# An antibody Fv against a methylated-DNA-[protein]-cysteine S-methyltransferase domain

The target is the DNA binding domain-containing protein of the methylated-DNA-[protein]-cysteine S-methyltransferase type from Actinomycetota, possibly a single domain of it. Its site combines loops, helices and short strands, with a nonpolar center and charged edges.

Target sequence: MTPRAELVLERVRAIPPGFVRAYSDLDPGAPRFAGAVLSASDDPELPWHRVVRADGSVPKGARQRALLEAEEVPFRGDRVDMRAARIPSGADVASG

Starting Fv: VH: QVQLQQSGAEVKKPGESLKISCKGSGYRFTSYFIGWVRQMPGKGLEWMGIIFPGNSETRYSPSFQGQVTISADKSISTAYMQWSSLKASDTAMYYCARILRFFGFSSSGKDDTQNGIWGQGTMVTVSS VL: DIQMTQSPSTLSASVGDRVTITCRASQSISKRLAWYQQKPGKAPKLLIYQASRLRSGVPSRFSGSESGTEFTLTISSLQPDDFATYYCQQYYLFDWTFGQGTKLEIK

Co-folded model of the target and the binder:
């Protein structure tokens, strides 16, 4: 496995229950690469369900939604409420 | 056993710098936000900010933006709060806490005793 | 910024009483509401998270409920160990806020 792919997987494993990241959060220049890495992983403990699209849509449909709802990830209709659930991706204190 | 261990009490003078620490043990440090909370003597709890140690991303309460620096060193499982120049009004108890998480699914079961973990607090006294 | 308005500020009660403490959020917070107990000189102790989920090891006389943006902590039969200050906290947004606190005093 390439170092780039391993970094994507490490970022996914670090997502706590009840929260999500977008694919662009995993590899900002290449969100499709991040998606391919997740799809290729055979790790049964990988919390792939905590990765969603930037608009909050869930690419794996009802199965992914059920896993997220079991962790009480908030939804607005069919989309994750990204304002509440997406791990912040702001910089460290800009003033510091 | 999951713990947050904070550095000891500090007695400082106005204008001095200070860095206090919060060391996590018994869990994967990079997977949990660490929040900082101030409690002035006889007062309530005030959220100051959070850090996600996995990538060092931080977010500050507007009341504390530019007043303190929150950081982490994941190699030693430690979060920090730092003042460049203390004021007498910084006299308070400072807590670190892991962010609350939903514990619905875990490969290890239903252990919510890991939710709501707080450090013991660091008393900072700033006086002339 | 989500404001949490907690009431009452002080509550006097006797052992055996049923007591209720309330918090009102300025907007919907999707059940991301916690209740803490704090005794002097000690860190806050989590009692309830997700509005109504009792943390393991917390006595069953504690319960939480919600109605819209109003949240309640109830102690069904007050015990001597329950005299403390109680705080609600929203954790819906990453800009957390706490209620002002309720000091529960012996009557």

All structures and outcomes here are computed, and none has been tested by experiment. Binder residues are marked HC (heavy chain) or LC (light chain) and numbered sequentially along each chain; unmarked residues belong to the target.

At the start, HC F33, HC F52 and LC F94 cover the nonpolar patch formed by P16, F19, I87 and P88. Around it, HC E57 pairs with R21, HC F102 rests against E72, and LC Y92 hydrogen-bonds to D81 and R83.

## The central patch and its edges

Design 1 changes HC F to L at position 33, in CDR-H1, and is predicted to strengthen binding. The ring lay against I87 and P88, whereas leucine meets F19. The Fv resettles, perhaps allowed by the smaller side chain, and HC R101 trades P17 for F19 and a hydrogen bond to the A84 backbone. This becomes the running best.

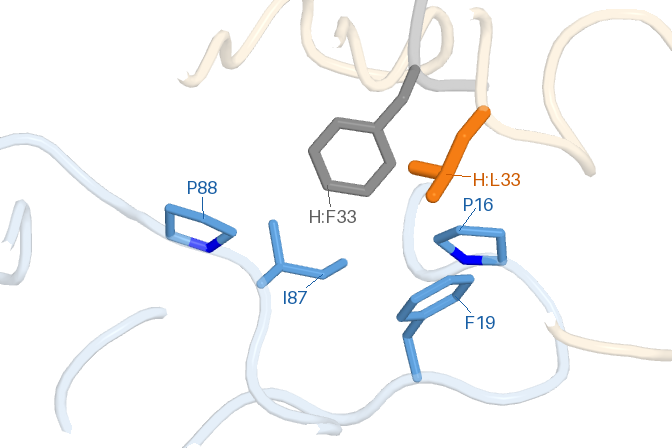
HC F to L at position 33 near P16, F19, I87 and P88, with the old side chain gray, the new one orange and target residues blue. Only one of the repeated predictions is pictured each time, with dashes for its possible hydrogen bonds; the description keeps to bonds found in a majority of the models.

Design 2 combines HC F to Y at position 105, LC R to G at position 32 and LC Y to N at position 92. The calculation strongly disfavors it. No reliable binding orientation emerges. HC F105 was peripheral, but LC R32 hydrogen-bonded to the E72 backbone and LC Y92 to D81, so shortening these two may remove support.

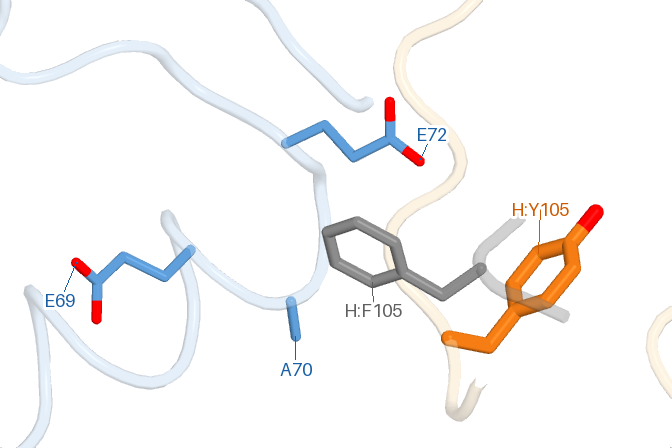
HC F to Y at position 105 beside E69, A70 and E72, overlaid on the earlier design's pose.

Design 3, with HC E to G at position 57 and HC F to S at position 103, is favored by the calculation. HC E57 had been only grazing R21, so glycine sacrifices little. Serine hydrogen-bonds to E72, which the ring had merely brushed, and HC N55 gains hydrogen bonds to the P88 and A91 backbones. The mutations cannot be credited separately, and both enter the running best.

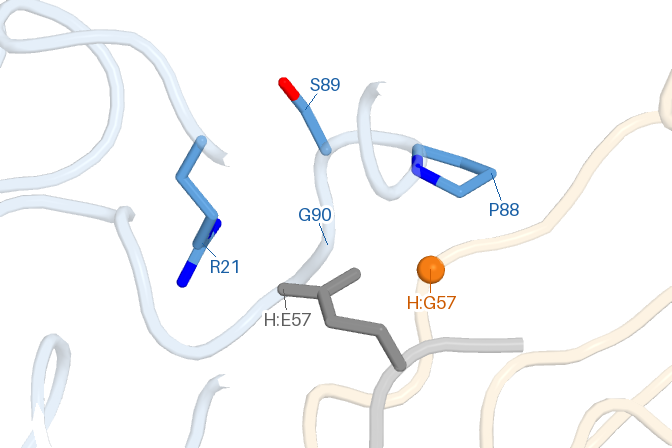
HC E to G at position 57 near R21, P88, S89 and G90.

Design 4 introduces HC F to L at position 52, LC R to F at position 32 and LC F to L at position 94, leaving predicted binding about unchanged. HC L52 still covers P16 and I87. However, LC F32 loses the bond to E72, and LC L94 keeps F19 but leaves A84, A85, R86 and P88. The contacts do not explain this tolerance, and the running best stays.

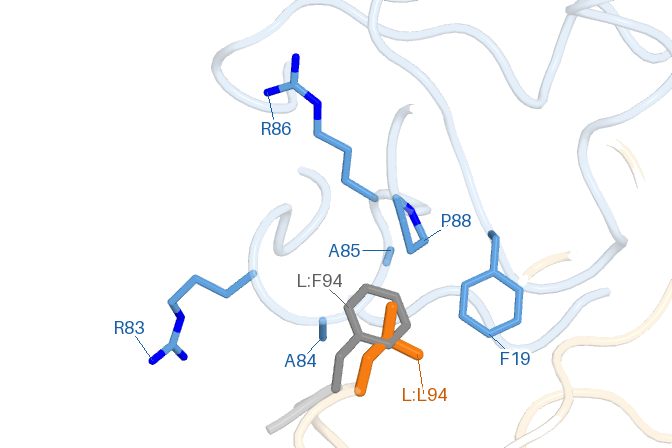
LC F to L at position 94 beside F19, A84, A85, R86 and P88.

## CDR-H3 and the P88–D92 stretch

In design 5, HC R to Q at position 101 and LC L to A at position 93 are predicted to weaken binding greatly. Glutamine bonds to the P17 backbone, giving up arginine's hold on F19 and A84. Alanine loses leucine's packing against R83 and A84. The Fv moves, and a new salt bridge from LC R53 to E72 apparently cannot compensate.

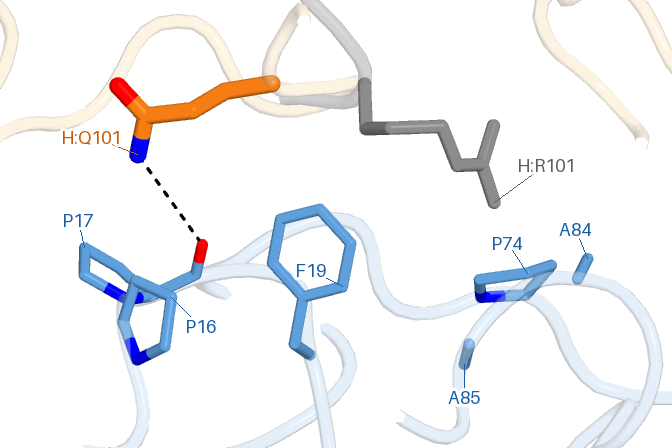
HC R to Q at position 101 near P17, F19 and A84.

Design 6 pairs HC G to D at position 57 with HC F to Y at position 102 and is disfavored. Aspartate forms a salt bridge with R21 and bonds to the G90 backbone, while tyrosine keeps E72 but loses E71. The Fv shifts and HC N55 loses its bonds to P88 and A91, so the new contacts may displace more useful ones.

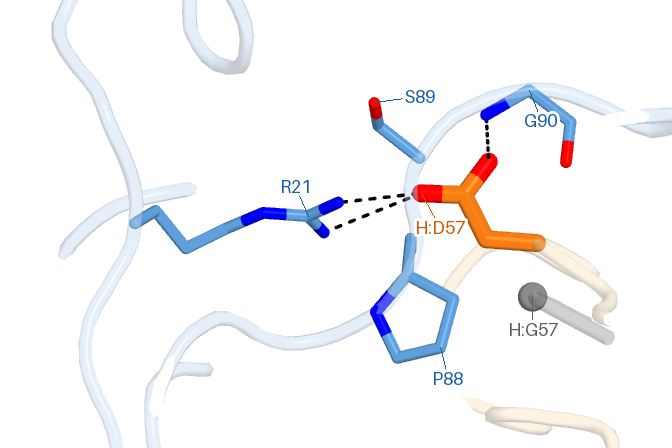
HC G to D at position 57 near R21, P88, S89 and G90.

Design 7 changes HC L to S at position 33, HC F to R at position 52 and HC G to K at position 57. Predicted binding weakens sharply. The complex cannot be modelled with confidence. Plausibly, polar groups suit the patch around P16, F19 and I87 poorly, and added positive charge is unwelcome near R21.

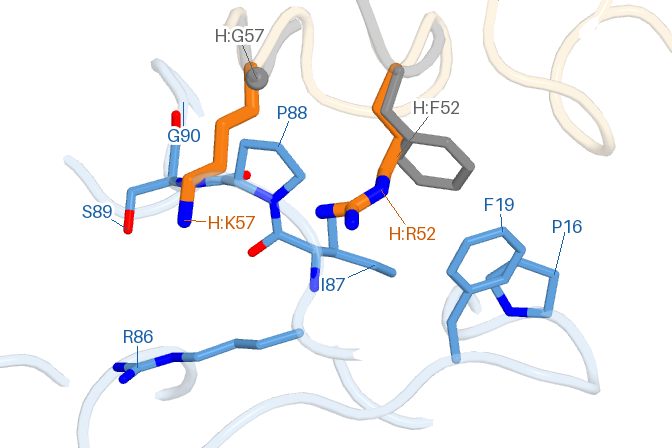
HC F to R at position 52 and G to K at position 57 near P16, I87 and P88, overlaid on the earlier design's pose.

The mutations of design 8, HC N to D at position 55 and LC Y to R at position 92, are predicted to weaken binding. Each makes a salt bridge, aspartate with R21 and arginine with D81. In exchange, asparagine's bonds to P88 and A91 disappear, as does the tyrosine's packing against P74 and A84. Exposed ion pairs compete with water and may not repay such losses.

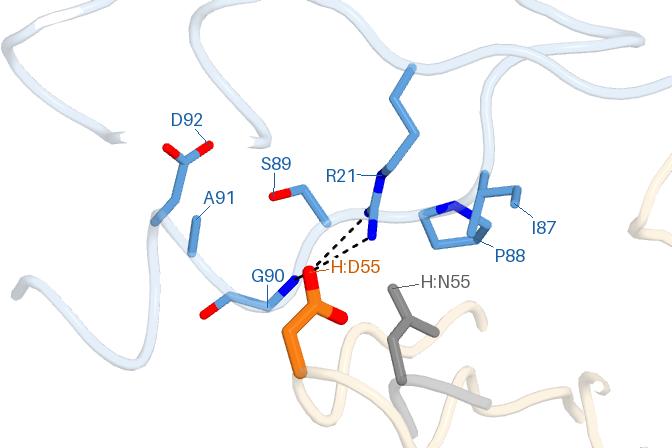
HC N to D at position 55 near R21, P88, A91 and D92.

Design 9 carries HC S to T at position 31, HC G to Y at position 57 and LC R to Y at position 32, and the calculation strongly disfavors it. Threonine stays marginal near P16, while LC Y32 retains the E72 bond and adds P74. HC Y57 presses against P88 and D92. The Fv moves and HC N55 loses its backbone bonds, possibly through crowding by that ring.

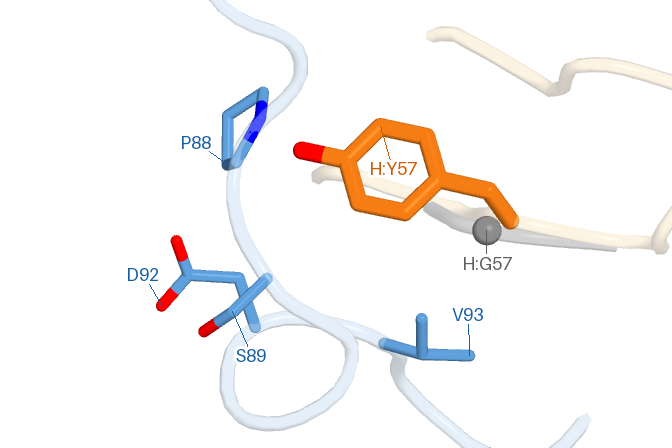
HC G to Y at position 57 near P88, S89, D92 and V93, with the old binder overlaid on the new pose.

Design 10 makes HC G to L at position 57, HC R to N at position 101 and HC S to R at position 103. A large loss of binding is predicted. Leucine only skims P88, asparagine no longer reaches F19 or A84, and HC R103 lies against P17 instead of bonding to E72. Both loops may contribute, as the Fv shifts and LC F94 leaves A84 and A85.

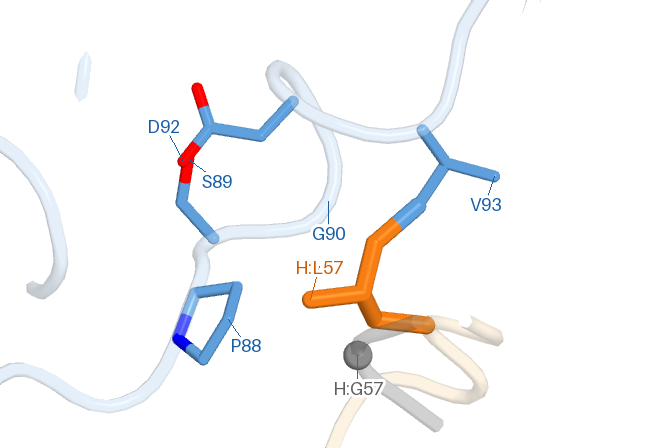
HC G to L at position 57 near P88, G90 and D92.

Design 11, with HC I to W at position 50, HC T to Y at position 58 and HC F to Y at position 102, is also strongly disfavored. Tryptophan reaches P88 where isoleucine made no lasting contact, HC Y58 engages D92, and HC Y102 bonds to the A84 backbone. These gains do not explain the result, although the Fv moves and the bond from HC N55 to A91 breaks.

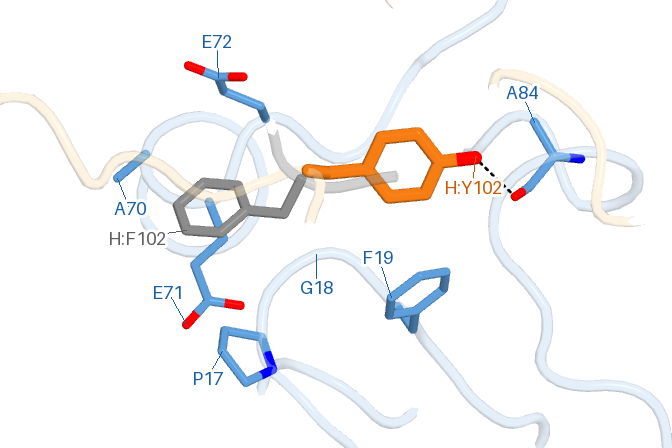
HC F to Y at position 102 near F19, E71, E72 and A84.

Design 12 combines HC I to F at position 50, HC R to K at position 101 and HC F to Y at position 102, and predicted binding weakens. HC F50 meets P88 and tyrosine stays against E72, but the Fv shifts and HC N55 loses its backbone bonds. Lysine finds no stable partner, suggesting that charge alone does not replace arginine's flat guanidinium group.

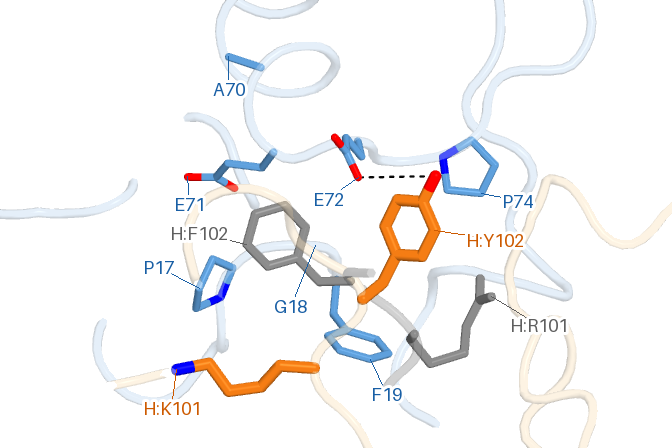
HC F to Y at position 102 and R to K at position 101 near P17, F19, E72 and P74.

## The CDR-H2 tip and the flanking loops

Design 13 changes HC G to F at position 54, HC N to D at position 55 and HC F to Y at position 102. It is predicted to strengthen binding greatly. Where glycine made no lasting contact, phenylalanine lies against E10, R11 and A14 on the target's first helix. Aspartate trades backbone bonds for a salt bridge with R21, and tyrosine stays against E72. As the Fv resettles, HC F52 adds A14 and R21, and HC L33 reaches I87.

The latter two mutations also appeared in disfavored designs, so the new ring is a likely contributor, though it is not isolated here. All three enter the running best.

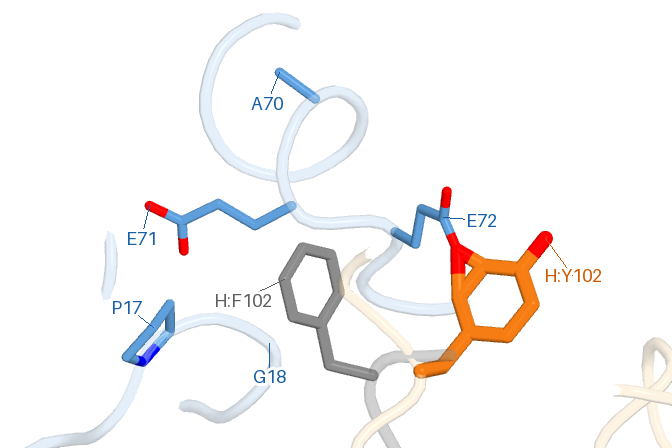
HC F to Y at position 102 near P17, E71 and E72.

Design 14 changes only HC F to L at position 54 and is disfavored. Leucine keeps E10 and R11 but misses A14, and HC F52 loses P16. The broader ring appears to cover the helix better.

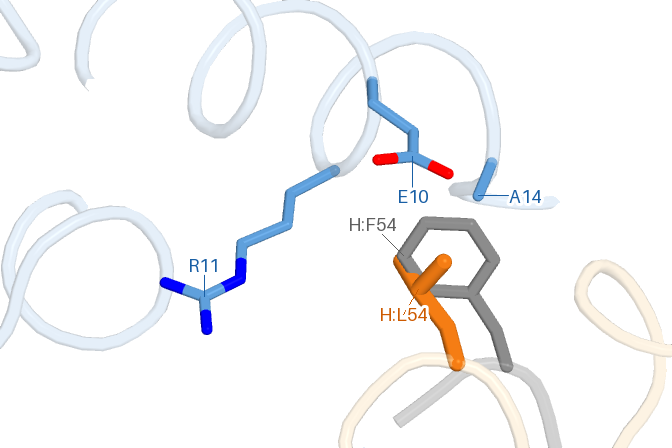
HC F to L at position 54 beside E10, R11 and A14.

In design 15, LC Y to N at position 92 is predicted to weaken binding sharply. Tyrosine contacted P74 and A84 while hydrogen-bonding to D81. Asparagine only grazes A84, and the Fv shifts. This edge seems to need both the ring's surface and its reach, consistent with designs 2 and 8.

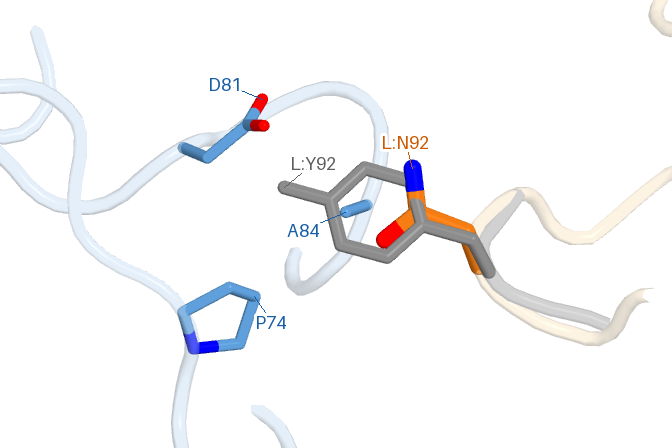
LC Y to N at position 92 near P74, D81 and A84.

Design 16 pairs HC G to T at position 57 with HC R to S at position 101, and the calculation strongly disfavors it. Threonine contacts P88, S89 and G90, while HC R59 loses P88 and HC F52 loses P16. Serine makes no lasting contact, but arginine was by now only brushing P16, P17 and F19. Crowding or altered loop shape may be responsible.

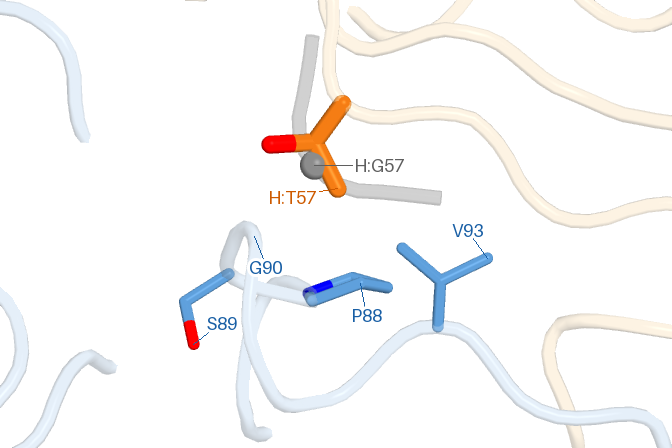
HC G to T at position 57 near P88, S89, G90 and V93.

Design 17, LC F to Y at position 94, is predicted to weaken binding. Tyrosine keeps most of the ring's contacts and adds hydrogen bonds to the A85, R86 and I87 backbones. Burying a hydroxyl may cost more than these bonds return.

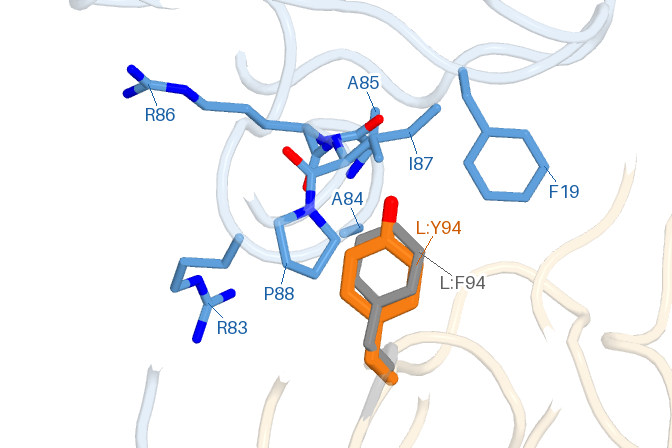
LC F to Y at position 94 among F19, A84, A85, R86, I87 and P88.

## The assembled interface

Design 13 is the best overall, with a confidently modelled interface and predicted binding far stronger than the start. It carries the HC mutations of designs 1, 3 and 13, and its LC is unchanged.

Final Fv: VH: QVQLQQSGAEVKKPGESLKISCKGSGYRFTSYLIGWVRQMPGKGLEWMGIIFPFDSGTRYSPSFQGQVTISADKSISTAYMQWSSLKASDTAMYYCARILRYSGFSSSGKDDTQNGIWGQGTMVTVSS VL: DIQMTQSPSTLSASVGDRVTITCRASQSISKRLAWYQQKPGKAPKLLIYQASRLRSGVPSRFSGSESGTEFTLTISSLQPDDFATYYCQQYYLFDWTFGQGTKLEIK

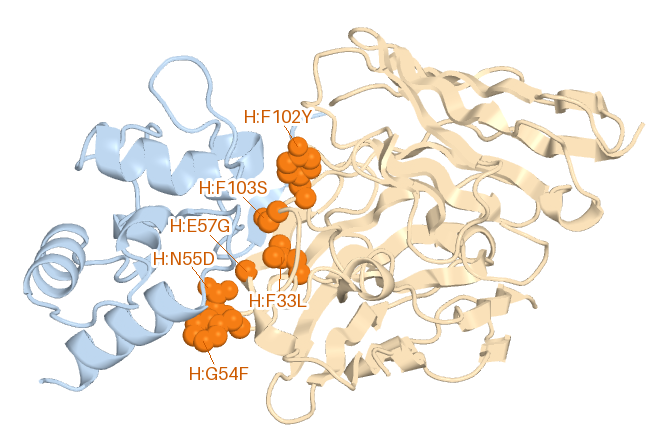
The final complex, with the target pale blue, the binder pale orange and side chains that differ from the start as orange spheres.

The predictions favor nonpolar coverage of P16, F19, I87 and P88 by HC L33, HC F52 and LC F94, extended onto the first helix by an aromatic ring at HC 54. Leucines at HC 52 and LC 94 are tolerated in one combination. At the edges, the favored design has LC Y92 reaching D81, HC D55 pairing with R21, and HC Y102 and LC R32 meeting E72. HC T58 and HC Y60 add backbone pairing along G90 to A94.

Glycine at HC 57 and arginine at HC 101 appear worth keeping: every design replacing them is disfavored, though always alongside other mutations. The calculations argue against shortening LC Y92, adding polar groups to the central patch, and assuming that another salt bridge or hydrogen bond improves the fit.